# A nanobody against TsaB, substitution by substitution

The target is TsaB from Bacillota, a subunit of the complex that adds a threonylcarbamoyl group to tRNA. Its binding site is mostly helical and mixes hydrophobic side chains with polar and charged ones.

Target sequence: MLSLCMDSAYKNLIIGLYDENGLIDGIAFEAFKKQSETIFVELERLLKKNDLDYKDFDQIVITKGPGSYTGIRIAMTIAKVLSTQMGQTLKTISTMQLYAGKEEKANVILDARSSRVYAAYLENGKLIEGPKIITLDQGESFLKAHPAPVFGDAYLIGQQGQSSDYLKNFGDLLLDAQRVENKHTLTPEYLKSSEAYKA

Starting nanobody: QVQLQESGGGLVQAGGSLRLSCAASGNTDNIAYMGWYRQAPGKEREFVAGILGILKFYADSVKGRFTISRDNAKNTVYLQMNSLKPEDTAVYYCAAREDLSSYNYWGQGTQVTVSS

Co-folded model of the target and the binder:
Amino acid sequence: MLSLCMDSAYKNLIIGLYDENGLIDGIAFEAFKKQSETIFVELERLLKKNDLDYKDFDQIVITKGPGSYTGIRIAMTIAKVLSTQMGQTLKTISTMQLYAGKEEKANVILDARSSRVYAAYLENGKLIEGPKIITLDQGESFLKAHPAPVFGDAYLIGQQGQSSDYLKNFGDLLLDAQRVENKHTLTPEYLKSSEAYKA
Amino acid sequence: QVQLQESGGGLVQAGGSLRLSCAASGNTDNIAYMGWYRQAPGKEREFVAGILGILKFYADSVKGRFTISRDNAKNTVYLQMNSLKPEDTAVYYCAAREDLSSYNYWGQGTQVTVSS
Repeated sequence: MLSLCMDSAYKNLIIGLYDENGLIDGIAFEAFKKQSETIFVELERLLKKNDLDYKDFDQIVITKGPGSYTGIRIAMTIAKVLSTQMGQTLKTISTMQLYAGKEEKANVILDARSSRVYAAYLENGKLIEGPKIITLDQGESFLKAHPAPVFGDAYLIGQQGQSSDYLKNFGDLLLDAQRVENKHTLTPEYLKSSEAYKA
Repeated sequence: QVQLQESGGGLVQAGGSLRLSCAASGNTDNIAYMGWYRQAPGKEREFVAGILGILKFYADSVKGRFTISRDNAKNTVYLQMNSLKPEDTAVYYCAAREDLSSYNYWGQGTQVTVSS
């Protein structure tokens, strides 16, 4: 089983190549606002370095959100094109799952702009509460209800967060990824009803 | 509302070359993917080549012989077909896909006939 995993939903660009033995190769670095230029170059580089072609992958896994609408669209468009042209299985995980990994208990806080955050509580990689949008003022009560380490941009709600190991987390989540039955209906996860279109 | 117009088809001898063009018009701002497909008599339409950003994909049967390229200023995709074989004979269709869409816009098709 050969898997191509991509996340462009938030501030990082994460690309991972996995086989039955685990991570083959990958990248994870901050590419905020530059993911669309960067993702194509990095995909080509990783595949050439590892003597792989897109047709060699059995499945493609991406994050569906929450995150930047423009950012989510980048990886999602690539995944939809590849899977429809070459027949790979398409799967998704939440952005919050990627940041939490398989931690026994985890909170994830991501910037939702306008003095708001995306918040989620997870157990062993499963979403228990959220993802949802809360105000910065609500952050403390959310964490009080869910005592656990905080991943993501915890500083936004006055907390010291923990670093995520994105490439390890993506690999650990492969069995938990949800298969997309109808690729035509896959769209970014919306949490704001008034944000129909973003550049 | 994207409209696609193919050109460059025709009759060519085996071993020869042709260059297909596909110009996109209308609301082209959201086109992310463009590609070429072909359908021989009695067969299903099959993928030939595609381009997404700088990424190029080819069917195994044409790899090394066909080259896809795009001119973003003209909203045009090209298929350079070299070392043509009789089995390349088909109607060639241009396709375009908008961002996040799983549905293609299709051109009318252009006939390519490769004689022995």

Numbering is sequential along each chain, without an antibody scheme. All structures and outcomes here come from computational prediction and assessment of the interface, not from measurement. Each candidate is compared with its parent, the best design so far. The starting nanobody has no dependable docking position.

## CDR3 near the target's R73

Q: Is the binder substitution D99E, in CDR3, a good or a bad idea for binding?

A: A good one: predicted affinity rises. The binder now docks convincingly, with E99 forming a salt bridge to the target's R73 and resting against T77. Glutamate's extra methylene probably provides the reach. This becomes the parent.

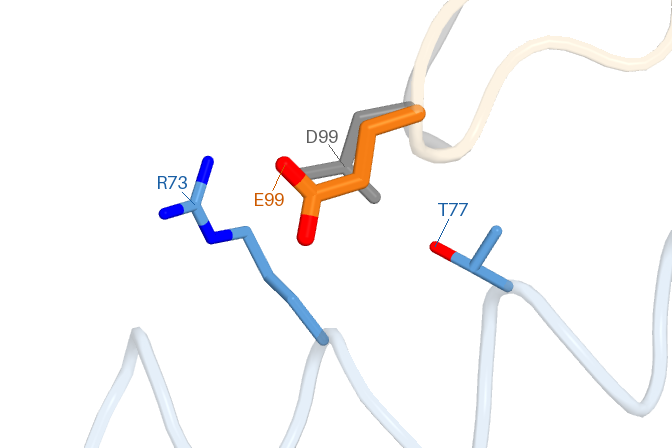
D99E beside target R73 and T77, with the old side chain gray, the new one orange and target residues blue. Each close-up shows one of several predicted models, with close polar atoms joined by dashes; the discussion ignores those that don't recur across predictions.

Q: Would E99G with Y103F, both in CDR3, disrupt binding?

A: Yes, binding is predicted to weaken, and the docking becomes uncertain. Glycine cannot bridge to the target's R73, while phenylalanine removes the hydroxyl from a ring that lay against the target's H184. Either could be responsible, and neither is kept.

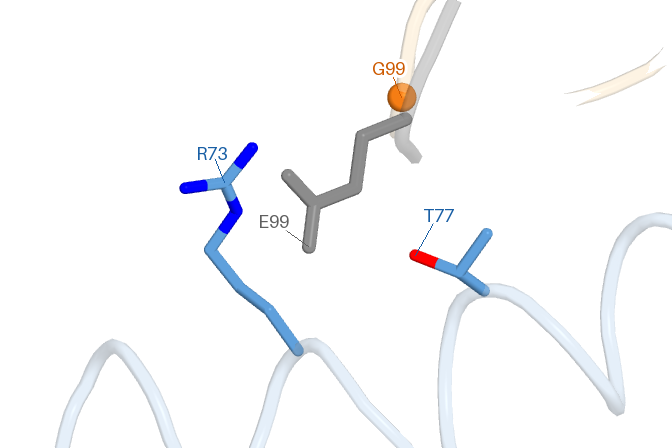
E99G beside target R73 and T77.

## Around the target's V81

Q: What is the expected affinity change for Y33F, in CDR1?

A: A decrease, with no reliable placement. Y33 lies against the target's V81 and Q85 and hydrogen-bonds to Q85. Phenylalanine keeps the ring, so the hydroxyl seems to matter in this parent. Tyrosine stays.

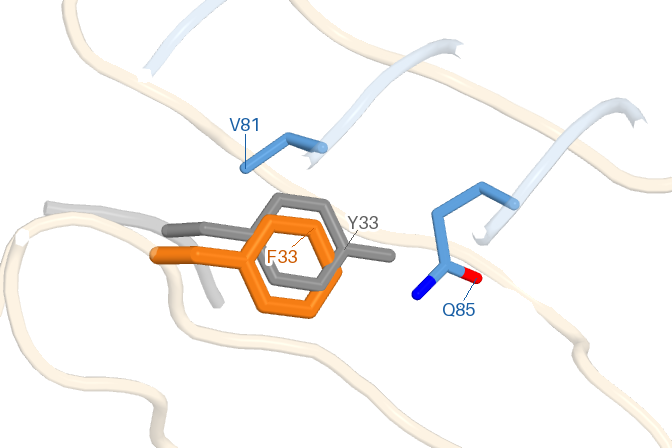
Y33F beside target V81 and Q85.

Q: Does combining L52I in CDR2 with R97Q in CDR3 give a stronger binder than the parent?

A: Yes, far stronger in the prediction. I52 touches the target's F40, I78 and V81, as leucine did. R97 hydrogen-bonded to the target's T84, whereas Q97 nestles against V81 and T84 and bonds to Q85.

The binder's F47 also reaches the target's M86, and its S102 engages K183 and the H184 backbone. Some contacts vanish, including the bond from binder Y33 to Q85. The credit cannot be divided between the substitutions, and both carry forward.

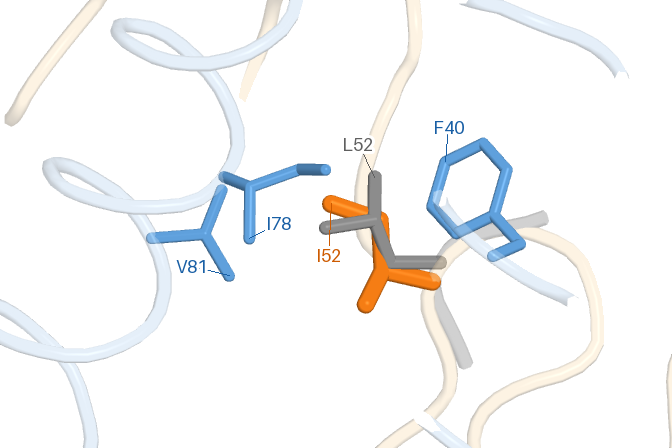
L52I beside target F40, I78 and V81.

## The CDR3 and CDR1 loops

Q: Is binding diminished by L100G, in CDR3?

A: Yes, predicted binding falls sharply. L100 fits against the target's R73, M76 and P188, and its backbone hydrogen-bonds to T77 and K80. Glycine only grazes the target, and the binder's Q97 loses its hold on V81 and Q85. Leucine probably both fills space and steadies the loop, and it stays.

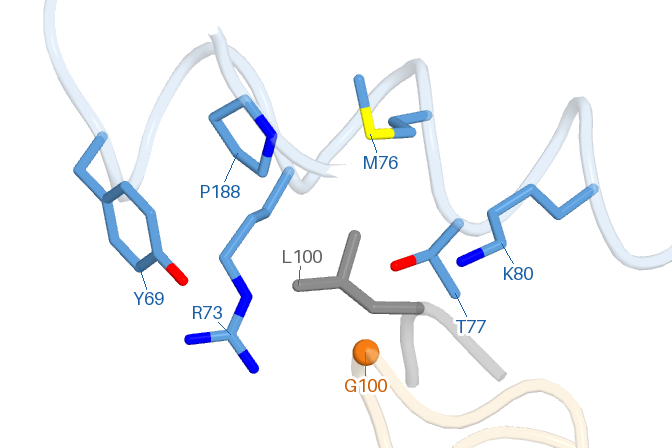
L100G among target R73, M76, T77, K80 and P188.

Q: Can you tell whether Y33T in CDR1, together with S102D in CDR3, damages the interface?

A: Yes, binding likely suffers badly, and no credible complex emerges. Threonine removes the ring covering the target's V81 and Q85. Aspartate puts a charge where serine touched the target's K183 and hydrogen-bonded to H184. Their effects cannot be separated, and both are dropped.

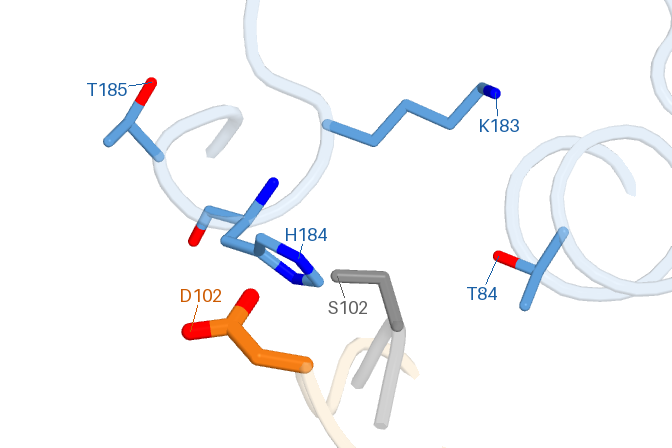
S102D, laid onto the parent's pose, near target K183 and H184.

Q: How about Y33D alone: good idea or bad?

A: Bad: predicted binding drops steeply and the docking is unresolved. A short, charged side chain is presumably a poor cover for the target's hydrophobic V81. Since phenylalanine also fell short in an earlier parent, the whole tyrosine appears useful, and it remains.

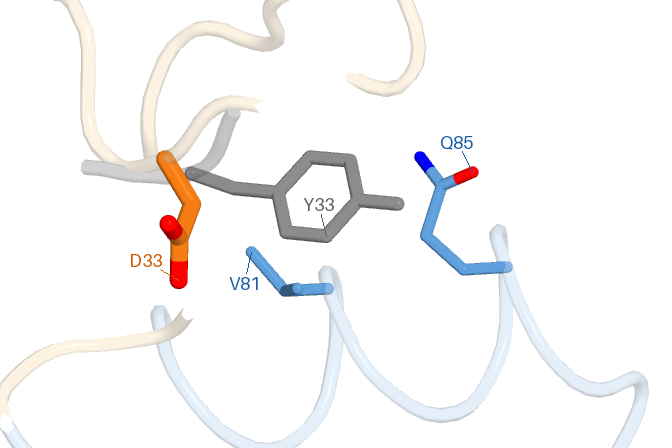
Y33D, laid onto the parent's pose, near target V81 and Q85.

Q: Would Q97M, in CDR3, disrupt binding?

A: No, modelled binding looks about the same. Methionine keeps the contact with the target's V81 and T84 but cannot reproduce the hydrogen bond to Q85. Fitting this space may matter more than that bond. With no clear gain, Q97 stays.

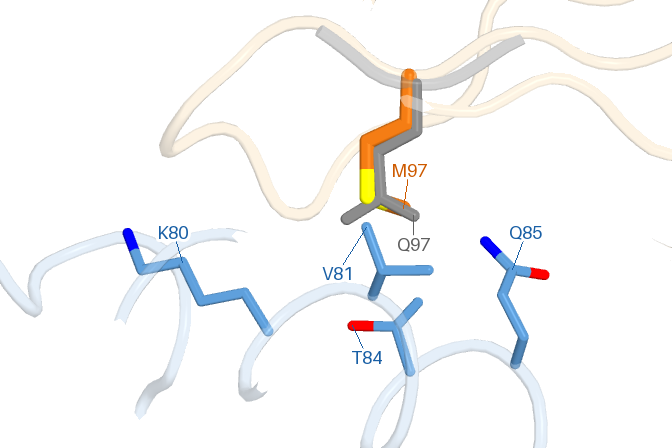
Q97M beside target K80, V81, T84 and Q85.

## The target's F40 patch and R73 region

Q: What affinity change is expected from I52R, in CDR2?

A: A large decrease, and the binder no longer settles into a trustworthy position. I52 sits against the target's F40, I78 and V81, all hydrophobic. Arginine's length and charge are probably hard to accommodate there, and it is discarded.

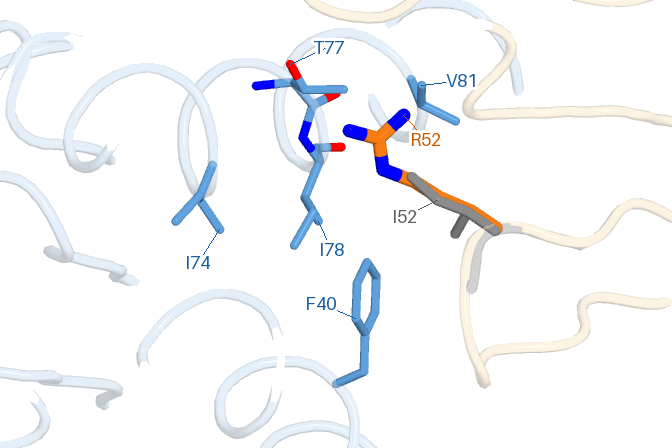
I52R, laid onto the parent's pose, near target F40, I78 and V81.

Q: Is the CDR3 variant L100D a stronger binder than the parent?

A: No, it is predicted to be weaker. Aspartate gains a salt bridge with the target's R73 but gives up leucine's fit against M76 and P188 and the backbone bonds to T77 and K80. The charge pair apparently cannot repay those losses, so leucine remains.

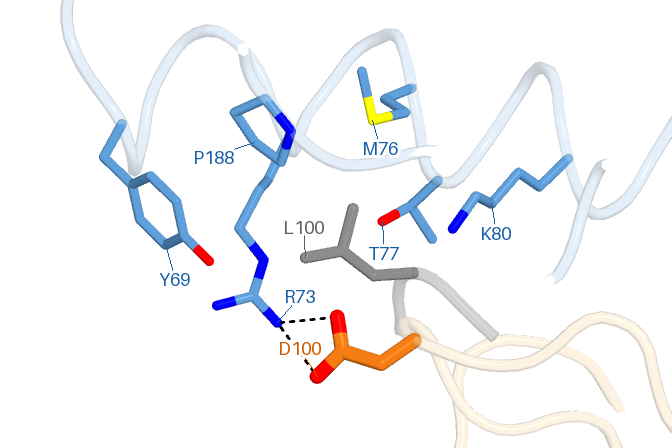
L100D among target R73, M76, T77, K80 and P188.

Q: Is binding diminished in the CDR2 variant I52V?

A: Yes, in the model it is. Valine, one carbon smaller, still meets the target's F40 and V81 but misses I78. Size seems to count along with hydrophobicity, and isoleucine is retained.

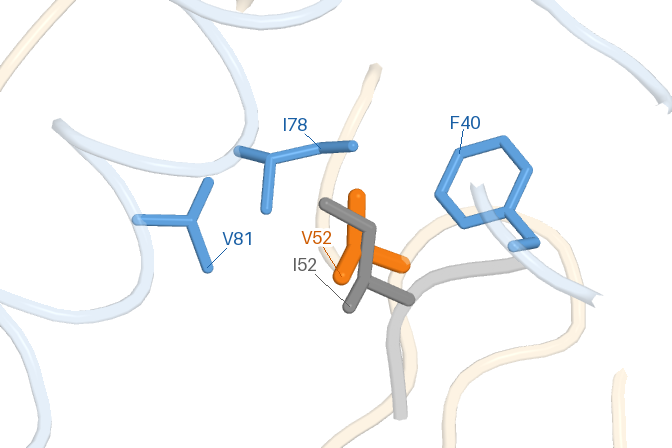
I52V beside target F40, I78 and V81.

Q: Does G53N, also in CDR2, damage the interface?

A: No, it likely benefits binding. Glycine only brushes the target's F40, whereas asparagine lies against it, and the binder's F57 regains contact with the target's Y54. The added side chain plausibly fills a gap. N53 joins the parent.

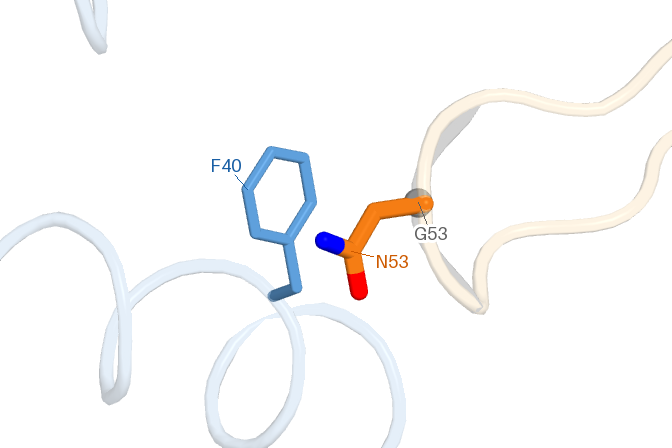
G53N beside target F40.

## CDR3 near the target's Q85 and H184

Q: Is N104T, in CDR3, a good or a bad idea?

A: A good one: computed affinity rises. Both residues hydrogen-bond to the target's Q85, so that contact alone does not explain the gain. The binder's Q97 adds a bond to the target's K80 backbone, suggesting that the loop sits better. T104 carries forward.

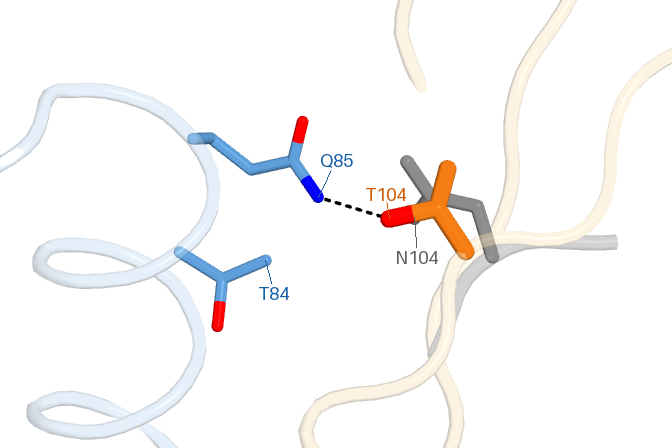
N104T beside target T84 and Q85.

Q: Would T104L disrupt binding?

A: Yes, predicted binding declines. Leucine's side chain cannot hydrogen-bond and only skims the target's Q85. The binder's Q97 loses the target's K80 and V81, and its F47 loses M86. New contacts from the binder's Y37, I54 and L55 apparently do not compensate, so threonine stays.

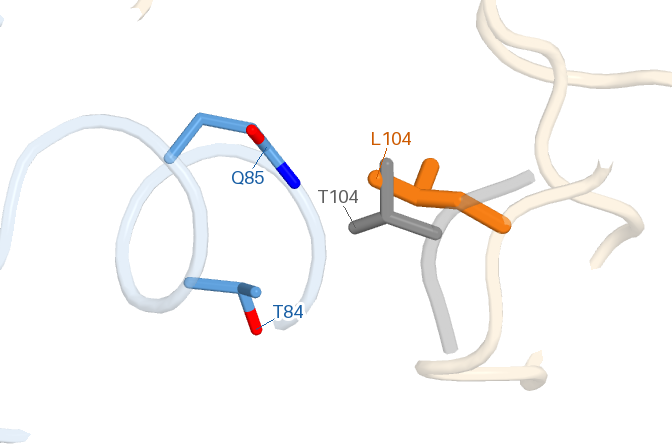
T104L beside target T84 and Q85.

Q: What is the expected affinity change for S102R, in CDR3?

A: A decrease. Serine touches the target's K183 and H184 and hydrogen-bonds to the K183 backbone, while arginine keeps only the H184 contact. The binder's Q97 again loses K80 and V81. A bulky positive group beside a lysine may displace the loop, and serine is kept.

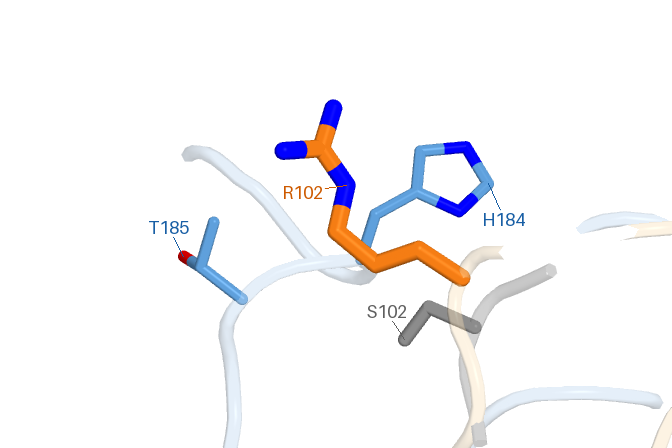
S102R near target H184 and T185, with the parent laid onto the new pose.

## The assembled interface

The best design carries L52I, G53N, R97Q, D99E and N104T. It is predicted to bind far better than the start, with a confidently modelled interface.

Final nanobody: QVQLQESGGGLVQAGGSLRLSCAASGNTDNIAYMGWYRQAPGKEREFVAGIINILKFYADSVKGRFTISRDNAKNTVYLQMNSLKPEDTAVYYCAAQEELSSYTYWGQGTQVTVSS

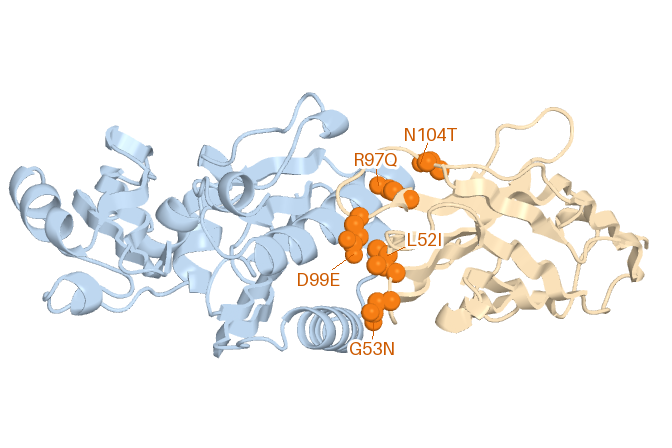
The final complex, with the target pale blue, the binder pale orange and side chains that differ from the start shown as orange spheres.

The predictions favor hydrophobic cover for the target's F40 and V81. Binder position 52 does better with isoleucine than with valine or arginine, position 53 prefers asparagine to glycine, and position 33 prefers tyrosine. The binder's I54, L55, F57 and F47 extend this surface, while framework D60 and K63 pair with the target's K55 and D53, although none of these is varied here.

In CDR3, the predictions favor glutamate at 99 to reach the target's R73, and leucine at 100 against M76 and P188. Position 97 accepts glutamine or methionine against the target's V81 and T84. Small hydrogen-bonding residues suit 102 and 104: serine by the target's K183 and H184, and threonine by Q85.

The models argue against putting charge on the hydrophobic contacts at binder positions 33, 52 and 100, even for a salt bridge, against shrinking those side chains, and against replacing the small polar residues at 102 and 104 with bulky ones.